Designing a minibinder against phage PVL protein

The binder covers a sheet surface on phage PVL protein from Bacillota, where an exposed strand runs between nonpolar side chains and charged loops. The 65-residue minibinder lays its second strand along that strand, with a helix on either side. All structures and effects on binding described here are computed, not measured.

Target sequence: MAKIKHKVEMTLPELIEWAWKNEVSDKAFYSNLDGGSVYFDKIQNLSIEHEIAINETFTVEIEKEIDEDTVLPMFIEIFTGVDDEIFIDYHENENIKEVLEINSSRAKTKTFNLINNDGTMTLIWKDGAMVE

Starting binder: MDKEIEEIIEKIIEAIPNGLKNDESLIFEGVLENGKTIYARLSKDPEKRKEYFEEVFEEIKKKKQ

Folding the sequences together gives this model.
Amino acid sequence: MAKIKHKVEMTLPELIEWAWKNEVSDKAFYSNLDGGSVYFDKIQNLSIEHEIAINETFTVEIEKEIDEDTVLPMFIEIFTGVDDEIFIDYHENENIKEVLEINSSRAKTKTFNLINNDGTMTLIWKDGAMVE
Amino acid sequence: MDKEIEEIIEKIIEAIPNGLKNDESLIFEGVLENGKTIYARLSKDPEKRKEYFEEVFEEIKKKKQ
């Protein structure tokens, strides 16, 4: 099962519950409204600076497990032909299963790479399977 | 990943997804330093992509005769 990082907006209760479940330590989170901040220390104790309104949110980067049915915003496919020719294709808003169903029977799909927001790539599928 | 392939993908990422219309395609064909041929077709229509690669496969087959 491959994992990707994505951003989620959480309210304060959601952030606290998530952070303690995931053993978050020595890390601060800042309100999306430039209001308060939340800090989890090295032993996971919580401290809060400034007032936090009930509807304030915090942007958290979390790992999400993905599979061949997960719709991905942008990714690169690399496949080879019968004579080791290299083929590259770009996909938007599709899942890997759809791409594999449409591919030529003469293509041997090698990899799928997710394109991250910062322009880097993450390998997510290789030689018939999602990466672990 | 081969560095030459990464450079081609970077150009693809920069040039095409933000400006490519639904019925537009861009095609890149080249030869890498190691002599291998590389083909890229960018299309938002997967059926057009498949048609392109089938045509390329047939052209390659003819040349190997």
């Amino acid at each position: 099962m491959a994992k990707i990082k994505h951003k989620v907006e959480m309210t304060l209760p959601e952030l606290i519950e998530w952070a303690w479940k995931n053993e978050v330590s020595d890390k601060a989170f800042y309100s999306n409204l430039d209001g308060g901040s939340v800090y989890f220390d090295k032993i996971q104790n919580l401290s809060i600076e400034h007032e936090i309104a009930i509807n304030e949110t915090f942007t958290v980067e979390i790992e999400k497990e993905i599979d061949e049915d997960t719709v991905l915003p942008m990714f690169i496919e690399i496949f080879t032909g019968v004579d080791d020719e290299i083929f590259i294709d770009y996909h938007e808003n599709e899942n890997i299963k759809e791409v594999l169903e449409i591919n030529s029977s003469r293509a041997k799909t090698k990899t799928f790479n997710l394109i991250n927001n910062d322009g880097t790539m993450t390998l997510i599928w290789k030689d018939g399977a999602m990466v672990e | 990943m081969d560095k030459e392939i990464e450079e081609i993908i970077e150009k693809i990422i920069e040039a095409i997804p933000n400006g490519l219309k639904n019925d537009e395609s861009l095609i890149f064909e080249g030869v890498l330093e190691n002599g291998k041929t590389i083909y890229a077709r960018l299309s938002k229509d997967p059926e057009k992509r498949k048609e392109y690669f089938e045509e390329v496969f047939e052209e390659i087959k003819k040349k190997k005769q």

Substitutions are always in the binder. Each candidate is built from, and compared with, the incumbent, the best design so far.

1. Q: What does P17M/K36I/T37P do? A: It is predicted to boost binding and becomes the incumbent. On helix 1, M17 reaches target N117, whereas proline had no steady partner. On strand 2, I36 trades lysine's glancing contact with target D84 for nonpolar packing against I86. P37 keeps the backbone hydrogen bond to target I86 and also rests against E85. The added packing may explain the gain, though no substitution is tested alone.

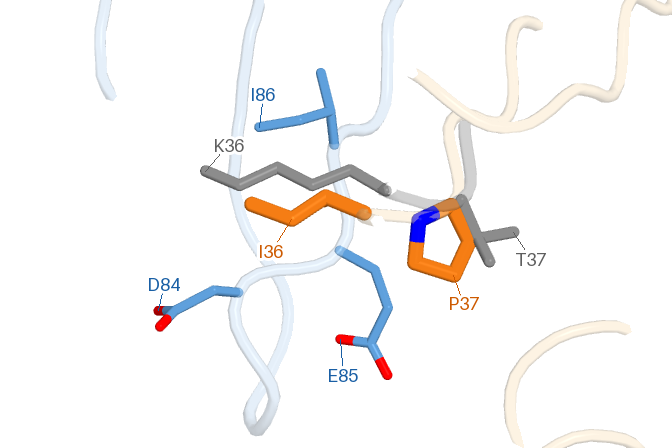
T37P and K36I beside target D84, E85 and I86, with old side chains gray, new ones orange and target residues blue. In every panel, a dashed line is a polar contact in that particular model; only those that persist from model to model count as bonds in the text.

2. Q: How does M1Y/E54Q fare? A: Predicted affinity is about the same, so the incumbent stays. At the binder's tip, Y1 still touches target I78 but exchanges M121 for K110 and T111. On helix 2, neutral Q54 gives up the salt bridge to target R106, suggesting that this pair is dispensable.

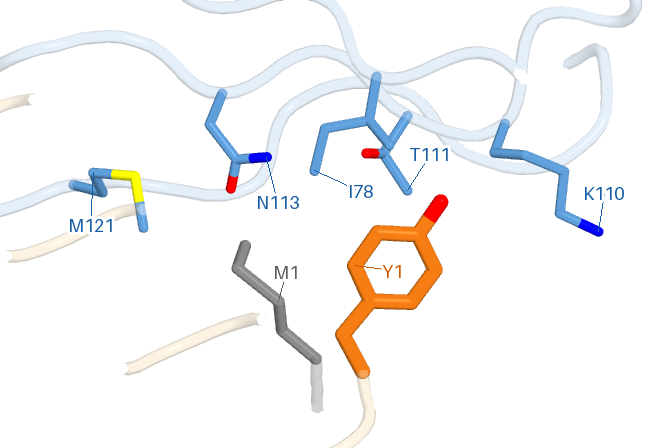
M1Y among target I78, K110, T111 and M121.

3. Q: What follows from M17E/K64I? A: Predicted affinity decreases sharply. M17 lay against target N117, and K64 on helix 2 paired with target D83. The candidate cannot be placed reliably, so the cause is uncertain: it could be the new charge on helix 1, the missing salt bridge, or both.

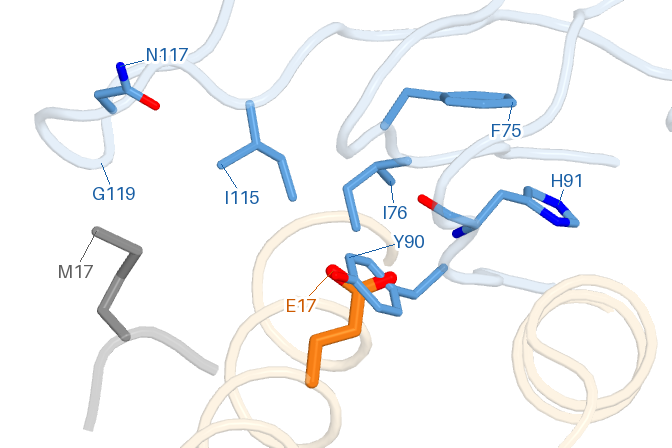
M17E laid onto the incumbent's pose, near target Y90, I115, N117 and G119.

4. Q: What about I9K/A40T/K64R? A: The predicted effect is strongly negative, and no dependable binding geometry emerges. I9 on helix 1 sat against target I78, I88 and M121, while A40 on strand 2 also met I88. Lysine and threonine plausibly suit this greasy patch poorly, whereas R64 preserves the charge that faced target D83.

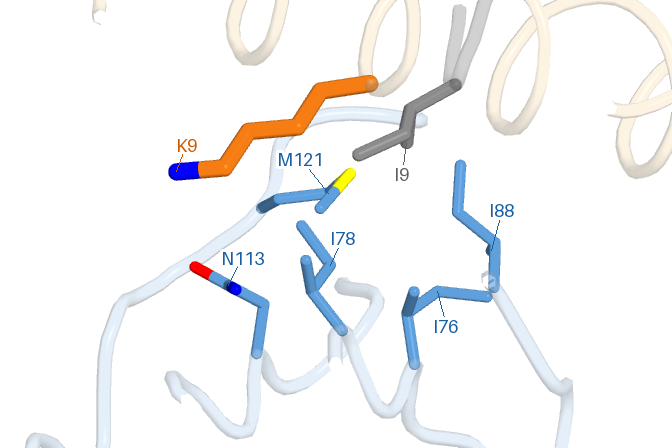
I9K with target I76, I78, I88 and M121.

5. Q: How does R41F/K61E compare? A: It is a far better predicted binder and becomes the incumbent. On strand 2, R41 only grazed target I88 and D89, but F41 forms a backbone hydrogen bond with I88. On helix 2, a lysine without a steady partner becomes a glutamate just within reach of target R106. Better strand pairing and a more suitable charge may both contribute.

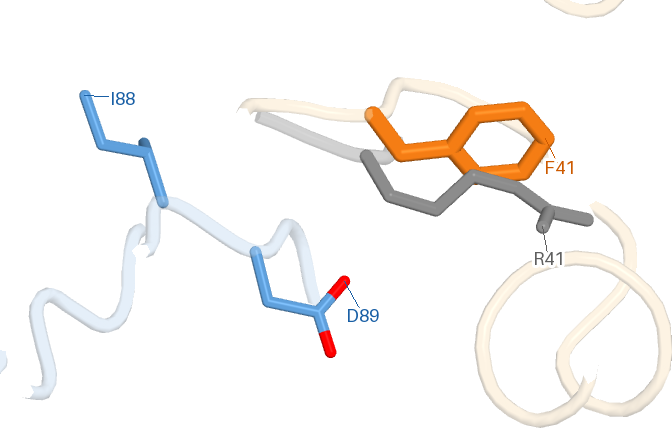
R41F beside target I88 and D89.

6. Q: What happens with I9V/N22E? A: Predicted binding hardly changes, and neither substitution is kept. V9 retains isoleucine's contacts with target I88 and M121, so a smaller nonpolar side chain seems sufficient. Binder loop position 22 has no lasting target contact in either form.

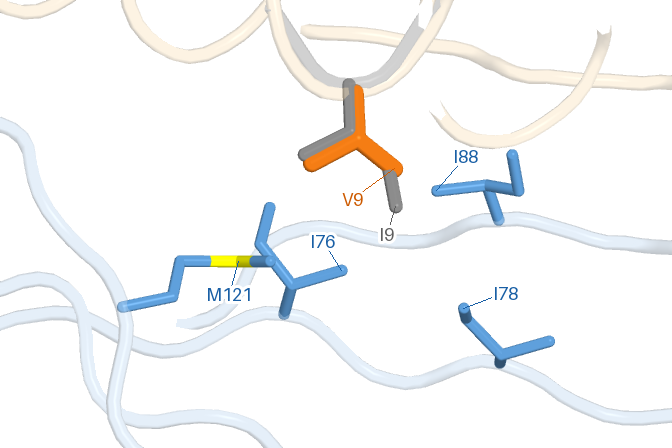
I9V among target I76, I78, I88 and M121.

7. Q: What is the effect of R49S/F57E, both on helix 2? A: It is computed to be roughly neutral, leaving the incumbent in place. S49 replaces arginine's salt bridge to target D89 with a hydrogen bond and lets go of Y90. E57 abandons phenylalanine's packing against target F79, F87 and R106, merely brushing S104. The contacts do not explain why this costs so little.

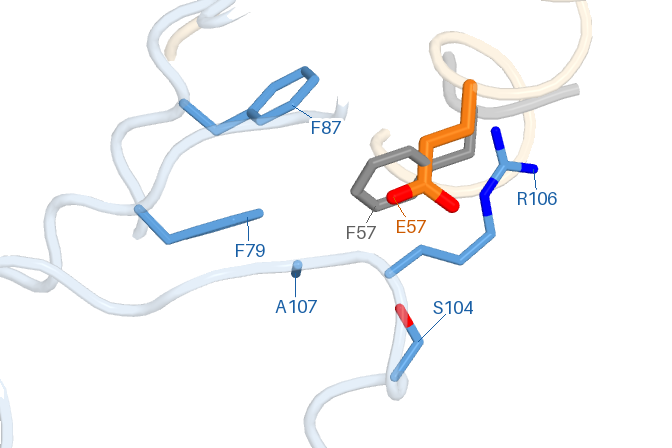
F57E near target F79, F87, S104 and R106.

8. Q: And R49S/F53N/E54W? A: This set is predicted to diminish binding greatly, with no trustworthy placement on the target. R49S was tolerated in candidate 7, which points toward its companions. Small, polar N53 removes a ring that lay against target F79, F87 and D89, while bulky W54 replaces the partner of target R106.

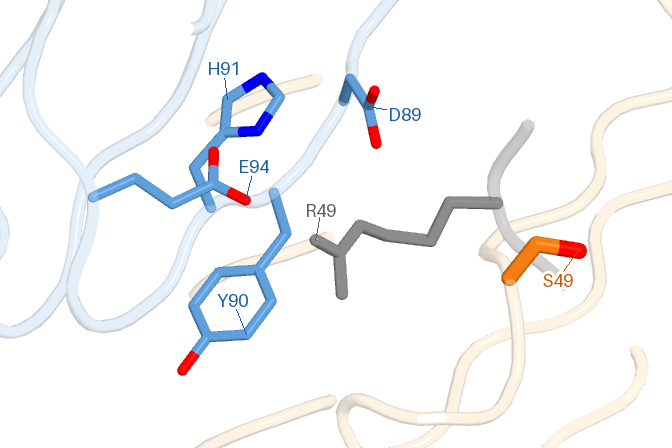
R49S laid onto the incumbent's pose, near target D89, Y90 and H91.

9. Q: What comes of R49I/E54W/F57I? A: Predicted affinity decreases. I49 touches target D89 without pairing charges, W54 leaves target R106 for S104, and I57 keeps only target F87 of phenylalanine's partners. Helix 2 thus loses salt bridges and aromatic packing together, which may be more than it can absorb.

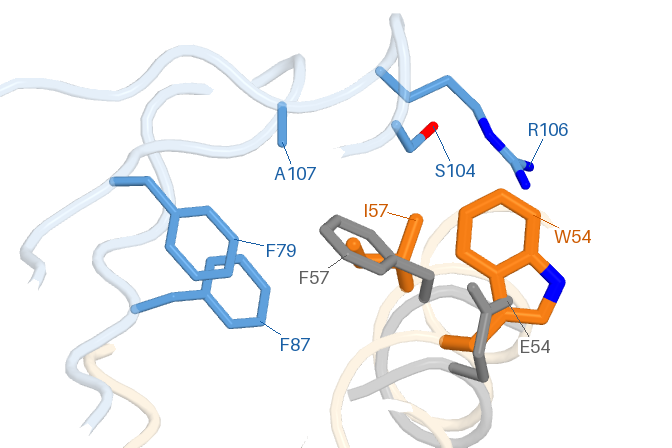
F57I and E54W with target F79, F87, S104 and R106.

10. Q: How does L32K/K44R perform? A: The predicted effect is negligible, so the incumbent stands. Position 32 on strand 1 only skims target I86 before and after. In a binder loop, R44 preserves lysine's salt bridge to target E92, consistent with either positive side chain serving there.

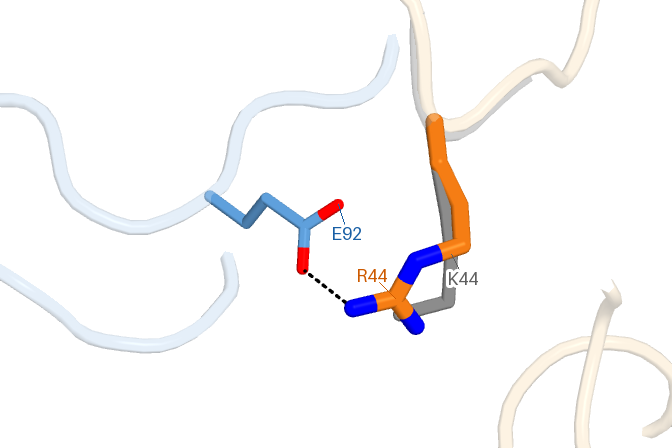
K44R beside target E92.

11. Q: What does I16V/F41I/K63R change? A: Predicted affinity stays about level, and nothing carries forward. V16 on helix 1 keeps target Y90 and adds M74, while binder position 63 remains uninvolved. I41 maintains the backbone bond to target I88, so an aromatic ring appears unnecessary there.

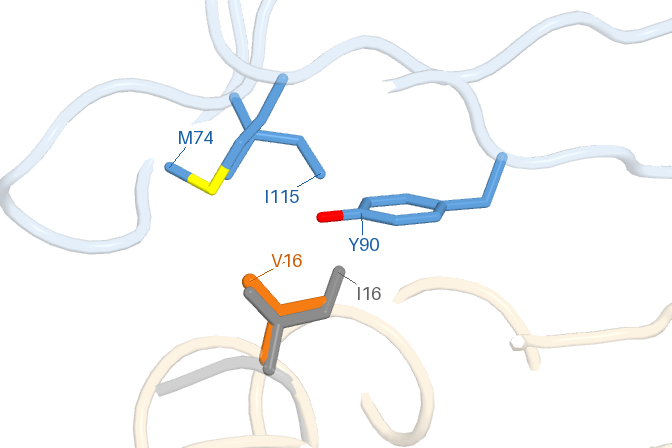
I16V near target M74, Y90 and I115.

12. Q: Where does I36A/R49K land? A: It is a comparable predicted binder and is not adopted. A36 sheds most of isoleucine's contact with target D84 and E85. K49 reproduces arginine's salt bridge to target D89 and hydrogen bond to the Y90 backbone, adding a bond to H91. Lysine's long, positive side chain seems a fair stand-in.

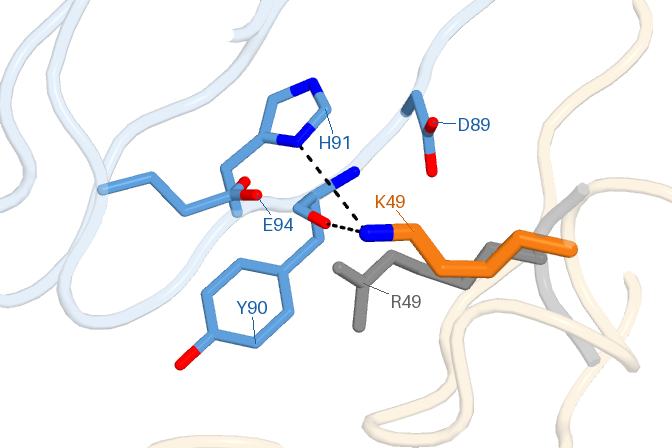
R49K with target D89, Y90 and H91.

13. Q: What results from I5L/I13V/A40E? A: The combination is computed to be strongly unfavorable. On helix 1, L5 still meets target I86, and V13 keeps target G119 and M121 while adding I76 and I115. E40 is the likelier culprit: despite a new hydrogen bond to the backbone of target D89, it puts a carboxylate against nonpolar I88 and near D89's own negative charge.

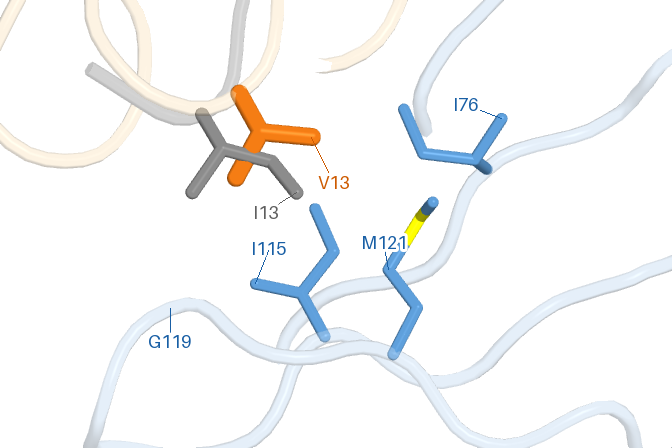
I13V among target I76, I115, G119 and M121.

14. Q: How about P37R/F41I/E54L? A: Predicted binding is essentially unchanged, and the incumbent remains. R37 and I41 keep their bonds to target I86 and I88, respectively. These run through the backbone, which probably explains the tolerance for different side chains. L54 forfeits the salt bridge to target R106, again without evident cost.

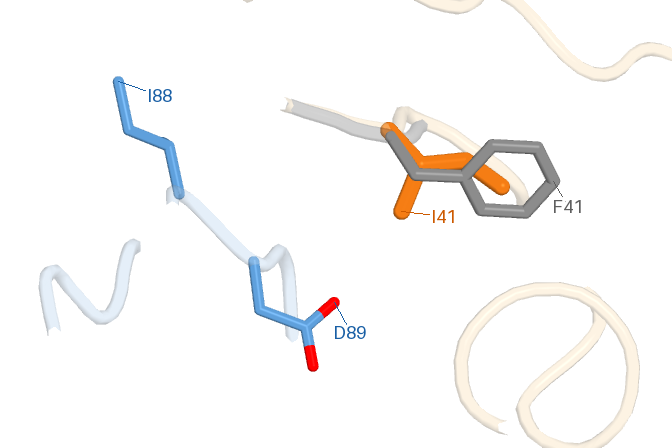
F41I beside target I88 and D89.

15. Q: What does I13L/A40M/F57W yield? A: It is a much poorer predicted binder. L13 exchanges target G119 for I115, and W57 exchanges target F79 for G81 and A107. M40 still touches target I88, but binder I9 no longer does. Methionine may crowd a space that fits alanine, although the other substitutions could share the blame.

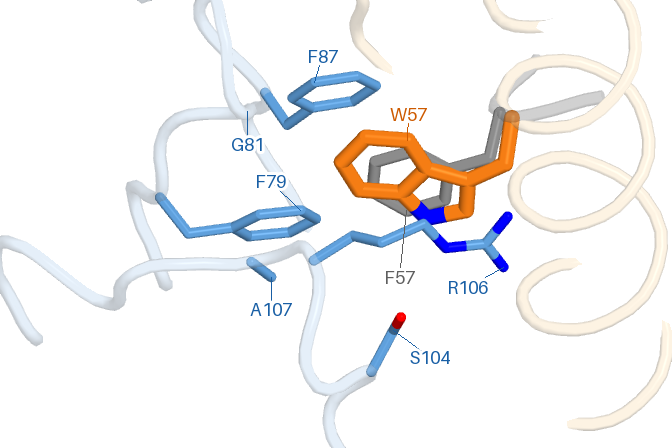
F57W near target F79, G81, F87, R106 and A107.

16. Q: How does I36K/P37K/R49S turn out? A: The predicted effect is about neutral, so the incumbent holds. K36 shifts from target D84 and E85 to D83, bonding to its backbone, while K37 preserves the strand pairing with target I86. S49 again manages with a hydrogen bond to target D89. These positions appear to accept polar side chains.

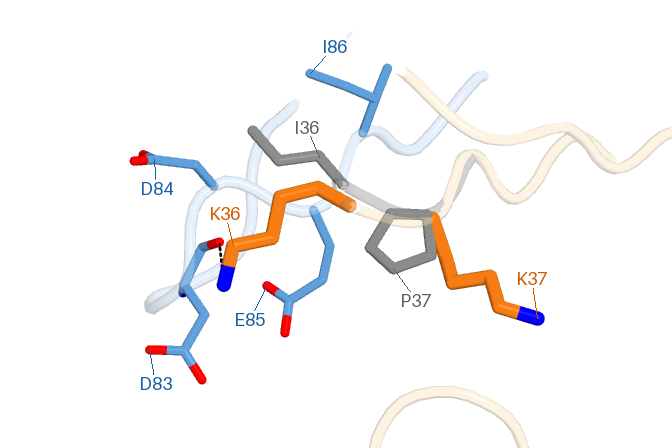
I36K and P37K along target D83, D84, E85 and I86.

17. Q: What happens with I16M/E54Y/I60V? A: It is predicted to diminish binding. M16 stays against target Y90, but Y54 loses target R106 without finding another steady partner, and the shorter V60 on helix 2 keeps target E85 but misses F87. Binder F41 and K44 also lose their bonds to target I88 and E92, so several small losses may add up.

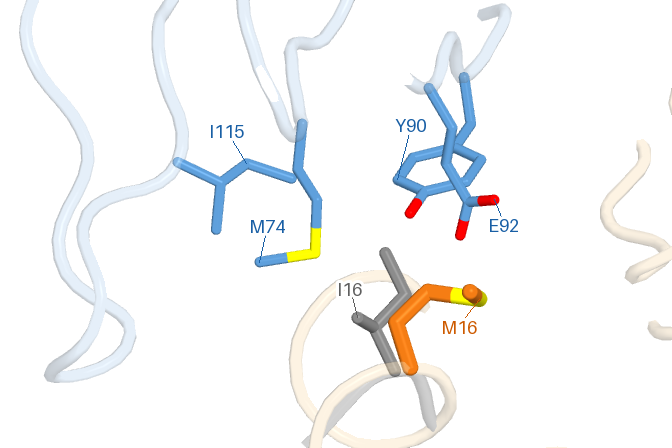
I16M with target M74, Y90, E92 and I115.

18. Q: What is the effect of I36Y/S43M/R49Y? A: Predicted affinity decreases steeply. Y36 keeps target D84 but not E85, and loop residue M43, like serine, scarcely reaches target Y90. Y49 hydrogen-bonds to target D89 and leans on H91, losing the salt bridge and the Y90 contacts. Since serine was tolerated here, added bulk is a likelier cause than lost charge, especially as binder A40 separates from target I88.

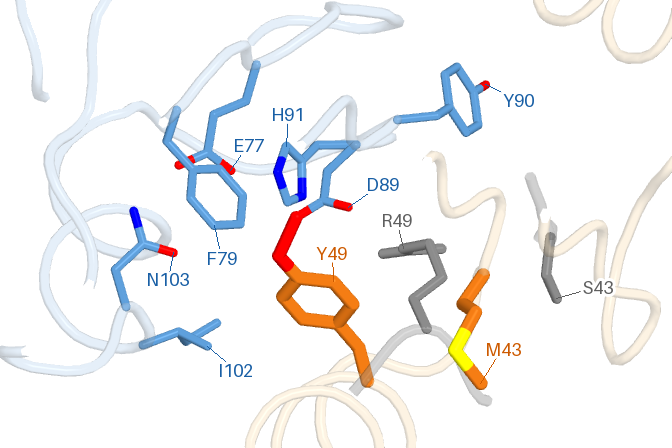
R49Y and S43M near target F79, D89, Y90 and H91.

The best design overall is candidate 5, which carries P17M/K36I/T37P/R41F/K61E and is a far better predicted binder than the start, with a confidently modelled interface.

Final binder: MDKEIEEIIEKIIEAIMNGLKNDESLIFEGVLENGIPIYAFLSKDPEKRKEYFEEVFEEIEKKKQ

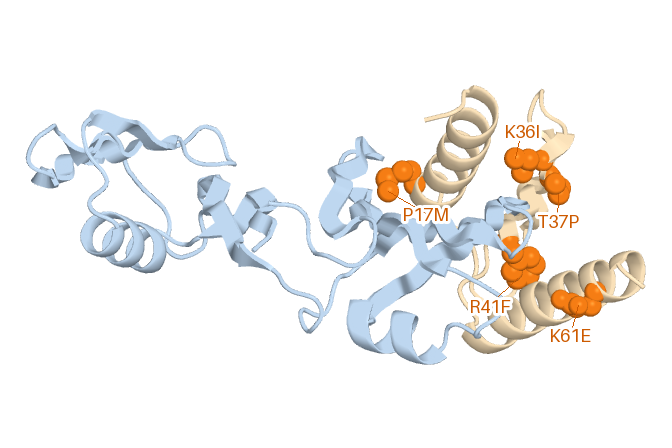
The final complex, with the target pale blue, the binder pale orange and side chains that differ from the start as orange spheres.

The predictions favor a binder whose strand pairs with target I86 and I88 through the backbones of positions 37, 39 and 41, with phenylalanine or isoleucine at 41 and a small alanine at 40. On one side, nonpolar binder residues 5, 8, 9, 13, 16 and 17 cover target I86, I88, Y90, G119 and M121. On the other, binder F53, F57 and I60 cover the target's F79/F87 patch, where the ring at 57 appears replaceable. Binder K44, R49, E54 and K64 pair with target E92, D89, R106 and D83, respectively, though the charges at 49 and 54 seem optional.

What to avoid is inferred from combined substitutions. The predictions disfavor candidates with charge at binder positions 9 or 17, a larger side chain at 40, a small polar residue at 53, or a bulky aromatic ring at 49 or 54.